Designing a small helical binder for a DUF4176 protein

A tryptophan in a surface loop marked the binding site on our target, a DUF4176 domain-containing protein from Bacillales. Two phenylalanines and an isoleucine lay nearby, and polar loops bordered the patch. The structures and effects that follow were all computed from predicted complexes, not measured.

The target sequence was: MEQHEQTEQKLLPIGSVVKFKDWDQTLMIYGRMQNDSKTLKRWDYVACFYPHGNLTADSNIFFNHKDISEIVFTGYVNEDEIAFRDALLEGIAKADQMAAAGSGTDHS

The starting design, a 63-residue minibinder, was: MLENYKEFYKIIAEGLKKQMKTGKGPSRDELNEFRKKFEELMKEGDEEAVKKHIKKVEEKVNN

Here is the predicted structure of the unmutated complex.
């Protein structure tokens, strides 16, 4: 049961540095819940290689929380970060609810 | 110098994306080794060796 794990985050803050399984290069998360424009698939995270940064537009890596094998550093969290994370998750839940409700209808 | 970093890590990102999405192309272990060799060659300062390595890795990632 998870009742005692109050610090467990559903979505890591930007600035978090993570590793994938079998991959030595760390990645820094700089975006969350974003669609990949090529597949239109929503991903939990977008990251760049650490410490190189977002060197080019083609250097970003989209992935989900399950792809993370290690959290090397948890990014900075303050009241603004919490508020934005909550708003982001709420907006995603609303968008998913609207998509399900409107799957058989077009409202424009 | 910065140009070589941009070009190489664009290719590495392409390889990692392909590996993660399809399992095709060089393995993660191979990509790790390509990356380590790139960093070593950059420290040595042999521009021709760096460019050769980038081209070799690009061919492996794209094939």
């Amino acid at each position: 049961m998870e009742q005692h794990e109050q610090t467990e985050q559903k979505l890591l803050p930007i600035g978090s540095v993570v590793k994938f399984k079998d991959w030595d290069q760390t990645l820094m998360i700089y975006g969350r819940m974003q669609n990949d424009s090529k597949t239109l698939k929503r991903w939990d995270y977008v990251a760049c290689f650490y410490p190189h940064g977002n060197l080019t537009a083609d250097s970003n890596i989209f992935f989900n929380h399950k792809d993370i094998s290690e959290i090397v550093f948890t990014g900075y969290v303050n009241e603004d970060e919490i508020a934005f994370r909550d708003a982001l998750l709420e907006g995603i839940a609303k968008a998913d609810q609207m998509a399900a409700a409107g799957s058989g209808t077009d409202h424009s | 110098m910065l140009e070589n970093y941009k070009e190489f890590y664009k290719i590495i990102a392409e390889g990692l994306k392909k590996q993660m999405k399809t399992g095709k192309g060089p393995s993660r272990d191979e990509l790790n080794e390509f990356r380590k060799k790139f960093e070593e060659l950059m420290k040595e300062g042999d521009e021709e060796a760096v460019k050769k390595h980038i081209k070799k890795v690009e061919e492996k990632v794209n094939n």

The binder's first helix laid Y9, I12, A13 and L16 against target F49, while its second brought L31 and N32 to target W23. From here on, residues belong to the binder unless marked as the target's. Each candidate was made from the best design so far, the working design, and compared with it.

The interaction made by the R28→M + D29→S candidate was predicted to keep about the strength of the starting design. In the second helix, R28 had hydrogen-bonded to the backbone of target K21, whereas methionine leaned on target F20 and W23, perhaps an even trade. Position 29 only grazed target D22 either way. Neither swap was kept.

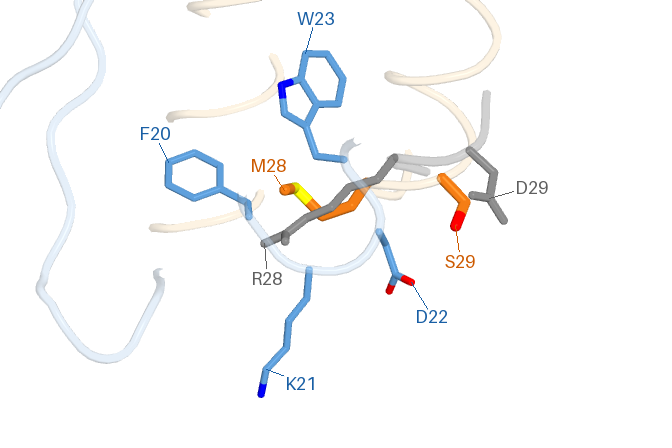
R28→M + D29→S near target F20, K21, D22 and W23, with old side chains gray, new ones orange and target residues blue. These views use one predicted model apiece and draw its polar contacts as dashes; the text goes by what most predictions agree on, which may be fewer bonds.

D29→I + R35→N seemed to diminish predicted affinity. R35, in the second helix, had hydrogen-bonded to target Q25, which the shorter asparagine might not reach. The candidate could not be placed reliably on the target, so its new contacts were unknown.

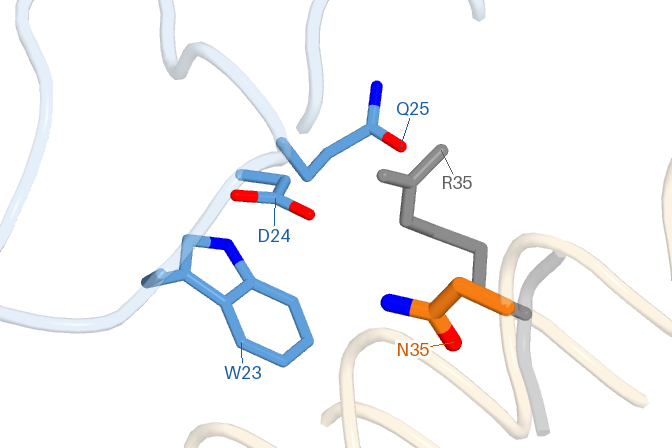
R35→N, laid onto the working design's pose, near target W23, D24 and Q25.

Swapped into the working design, M20→F + N32→R impaired modelled binding. M20 had rested on target F20, and N32 had hydrogen-bonded to the backbone of target D22 and D24. No dependable arrangement emerged, though arginine was plausibly too long for the small amide's place against that loop.

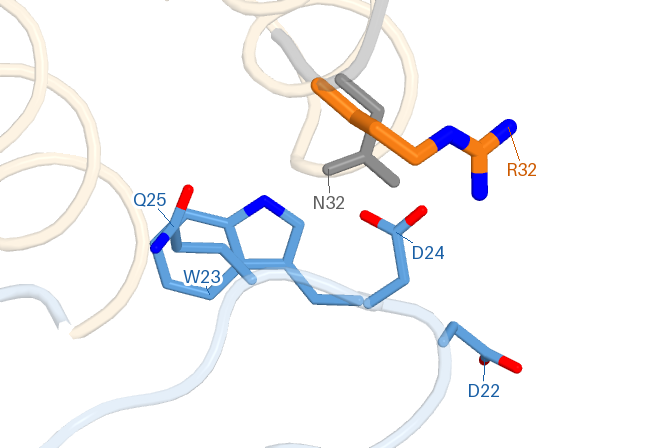
N32→R beside target D22, W23, D24 and Q25.

K17→R + L31→F, compared with the working design, was predicted to roughly preserve affinity. Arginine repeated the lysine's hydrogen bonds from the first helix to the backbone of target D58 and N60, though it lost contact with target I61. Phenylalanine met target W23 as leucine had. The working design stayed as it was.

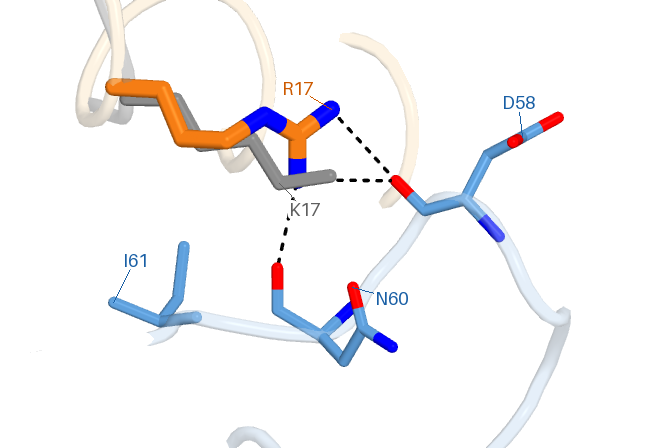
K17→R with target D58, N60 and I61.

The Y9→M + M20→K candidate lost computed binding strength. It removed a ring that had lain against target F49 and H52, and put a charge where methionine had met target F20. Either could have hurt, but the complex was too uncertain to say.

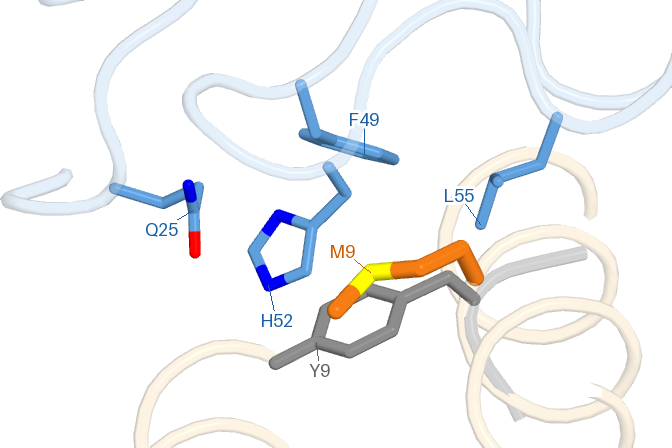
Y9→M near target F49, H52 and L55.

D29→P + N32→H appeared to lower modelled affinity. No trustworthy pose was found. Proline could have distorted the second helix, and histidine may have failed to reproduce the asparagine's bonds to the target backbone.

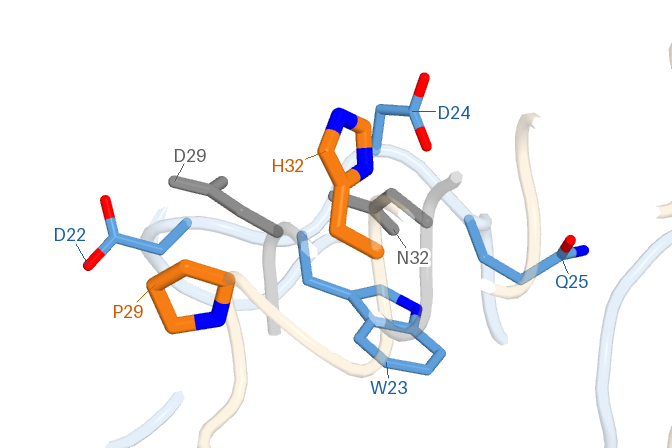
D29→P + N32→H along the target loop from D22 to Q25.

Introducing A13→F + L16→Q weakened predicted binding. A13 had sat against target F49 and S59, and L16 amid target F20, W23, F49 and I61. The new contacts were unresolved, but crowding at the first position and a polar group in the greasy center were both reasonable suspects.

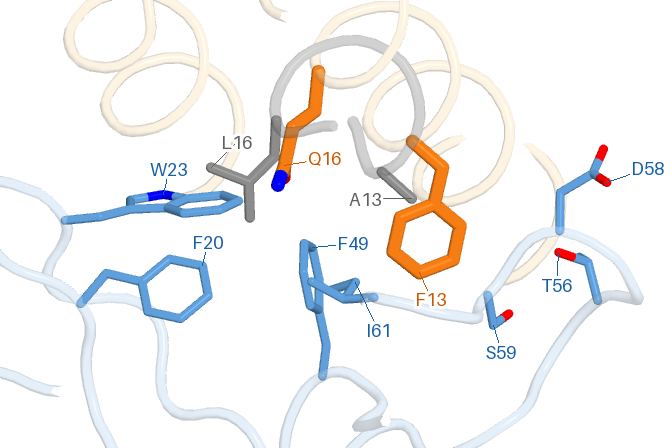
A13→F + L16→Q among target F20, W23, F49, S59 and I61.

N32→I + R35→A was predicted to reduce affinity. Neither new side chain could form the hydrogen bonds that had tied the second helix to target D22, D24 and Q25, which may be why the candidate found no convincing placement.

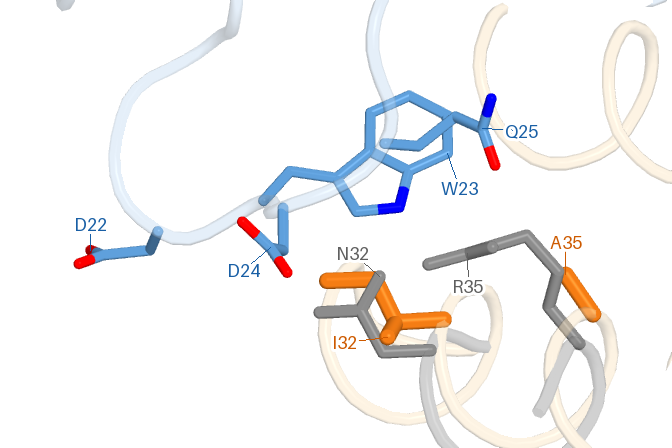
N32→I + R35→A beside target D22, W23, D24 and Q25.

With R28→H + N32→F, the modelled interaction lost strength. Both original residues had hydrogen-bonded to the backbone of the loop around target W23. Rings were presumably poor substitutes, although the geometry remained uncertain.

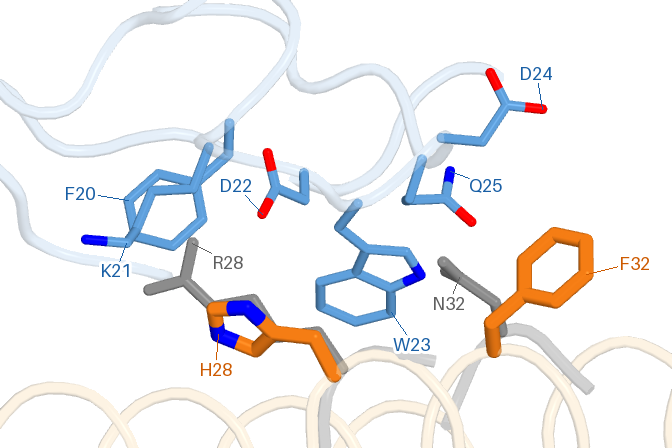
R28→H + N32→F along the target loop from F20 to Q25.

K17→R + R35→W seemed to enhance predicted affinity. Where R35 had engaged only target Q25, tryptophan spread across target W23, Q25, F49 and H52. R17 kept its predecessor's backbone bonds. Elsewhere, Y9 gained a hydrogen bond to target H52 and M20 reached target D67, while some other first-helix contacts lapsed. Since K17→R had appeared in a neutral pair, the broad ring was the likelier cause, though it was never tried alone. This candidate became the working design.

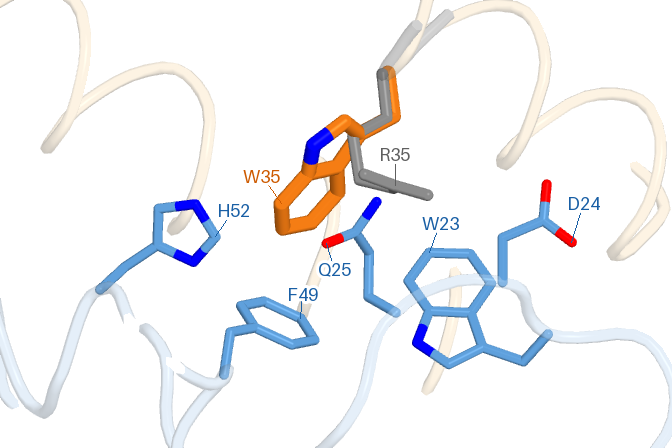
R35→W among target W23, Q25, F49 and H52.

Swapped into that new working design, R17→Y + L31→M impaired computed binding. Tyrosine hydrogen-bonded to target D36 but gave up the backbone of target D58 and N60. Methionine still touched target W23, so the lost backbone bonds offered the readier explanation.

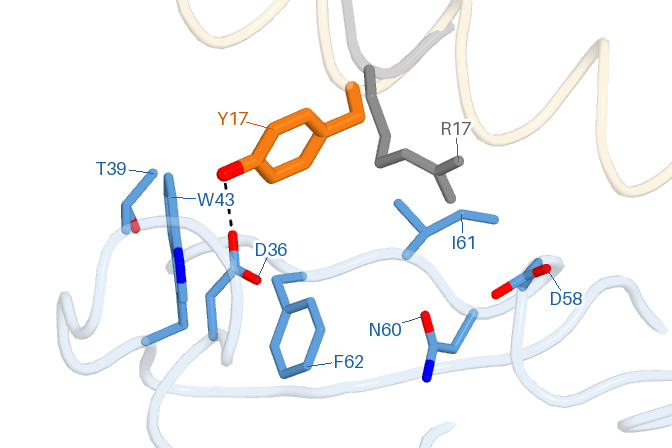
R17→Y with target D36, W43, D58 and N60.

Y9→A + L16→Y was predicted to reduce affinity sharply, and gave no reliable pose. Alanine removed the ring that had met target F49, H52 and L55, while tyrosine may have been too large for the leucine's hydrophobic niche.

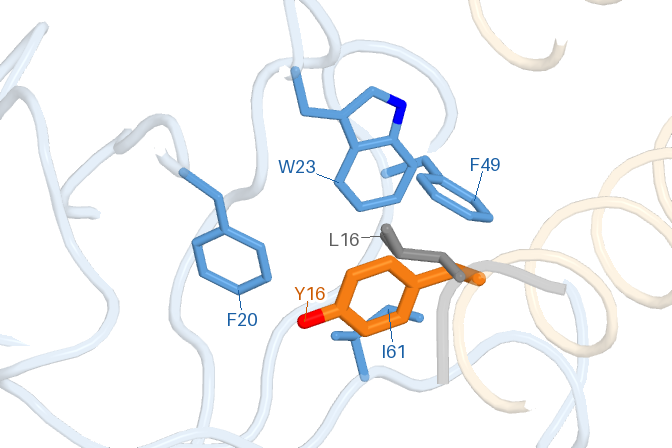
L16→Y among target F20, W23, F49 and I61.

The M20→R + N32→Y candidate lost a great deal of modelled binding strength. M20 had touched target F20 and D67, and N32 had still held the target's loop backbone. Arginine might in principle have paired with target D67, but no credible complex emerged to support that idea.

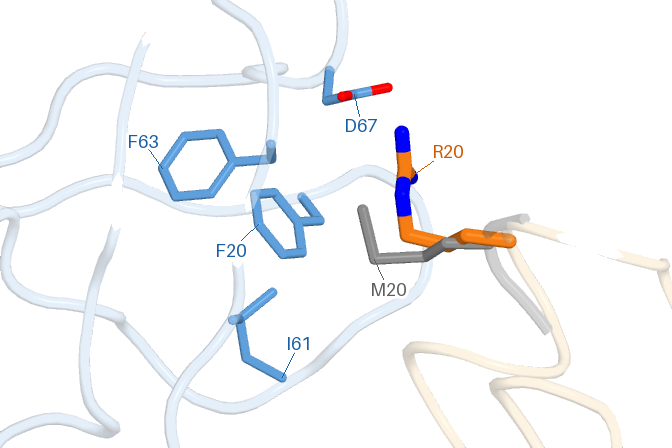
M20→R, laid onto the working design's pose, near target F20, I61, F63 and D67.

A13→K + W35→T appeared to diminish computed affinity. Lysine kept contact with target F49, reached target I61 and added hydrogen bonds to target D58 and N60, so position 13 had room for a flexible chain. Threonine, however, merely brushed target Q25, and Y9 lost its bond to target H52. Losing the tryptophan's coverage probably outweighed the new bonds.

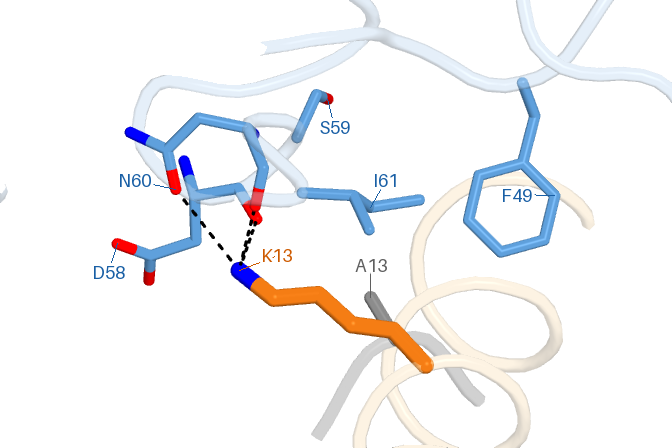
A13→K with target F49, D58, N60 and I61.

Introducing D29→F + L31→V severely impaired predicted binding. D29 had hardly met the target, whereas L31 had rested on target W23. Valine, shorter and less suited to a helix, may have loosened that contact, but without a settled pose neither swap could be singled out.

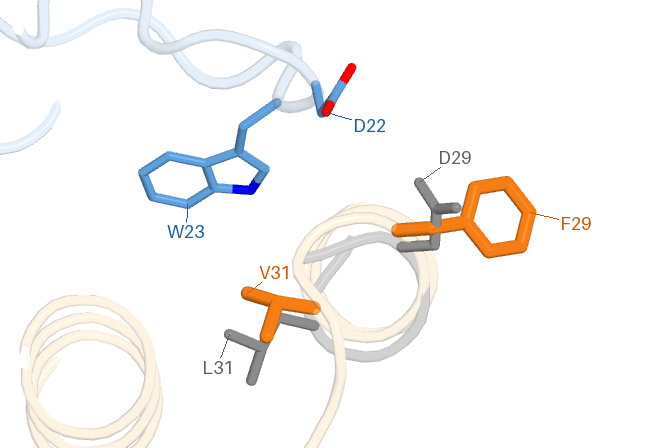
D29→F + L31→V near target D22 and W23.

Y9→F + K51→E, compared with the working design, was predicted to enhance affinity greatly. Phenylalanine stayed against target F49, H52 and L55 while dropping the hydrogen bond to the histidine. Nearby, Y5 regained target H52, and K6 regained target L55 and T56, so shedding the hydroxyl may have let the first helix settle better. Position 51, in the third helix, had no steady target contact before or after, though its charge reversal could have helped indirectly. Both swaps were carried forward.

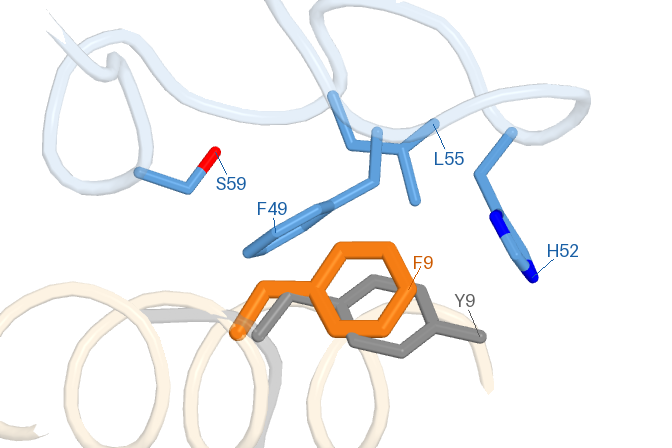
Y9→F beside target F49, H52, L55 and S59.

The interaction made by the F9→Q + R28→Y candidate was computed to be far weaker than the working design's. Glutamine hydrogen-bonded to target H52 and still touched target F49, but lost the ring's packing against target H52 and L55. Tyrosine lay on target K21 and D22 without the arginine's backbone bond. Either loss could have contributed.

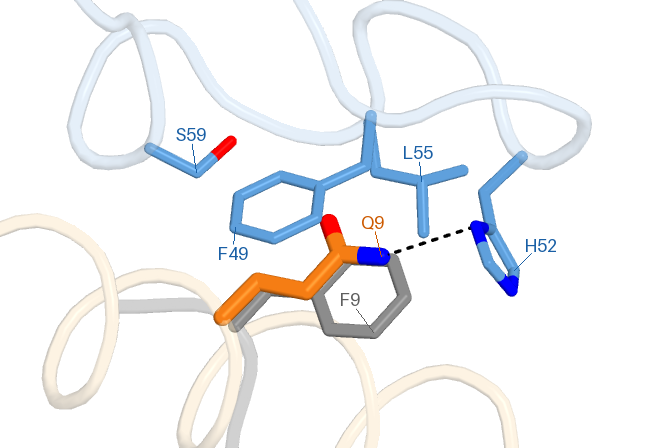
F9→Q beside target F49, H52, L55 and S59.

The best design overall therefore carried Y9→F + K17→R + R35→W + K51→E, and was predicted to bind far better than the start.

Its sequence was: MLENYKEFFKIIAEGLRKQMKTGKGPSRDELNEFWKKFEELMKEGDEEAVEKHIKKVEEKVNN

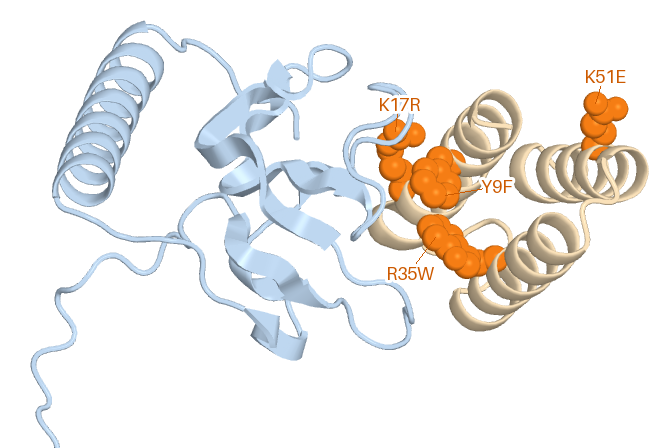
The whole final complex, with the target pale blue, the binder pale orange and side chains that differ from the start as orange spheres.

So what did this target want? Because swaps always came in pairs, the lessons for single positions remained inferences. The predictions favored a hydrophobic face over target F20, W23, F49 and H52, with phenylalanine at binder position 9, leucine at 16, methionine at 20, leucine or phenylalanine at 31, and tryptophan at 35. Around that face, they favored hydrogen bonds to the target's loop backbones, from arginine or lysine at 17 and asparagine at 32. Position 28 accepted either an arginine bonded to the backbone or a methionine against the target's rings.

The things to avoid, by the same predictions, were losing the ring at 9, placing polar or oversized groups at 16, putting a charge at 20, shortening 35 and replacing N32, since every candidate that did so fared worse. A new hydrogen bond was no assurance of better predicted binding when aromatic packing or an existing backbone bond went missing.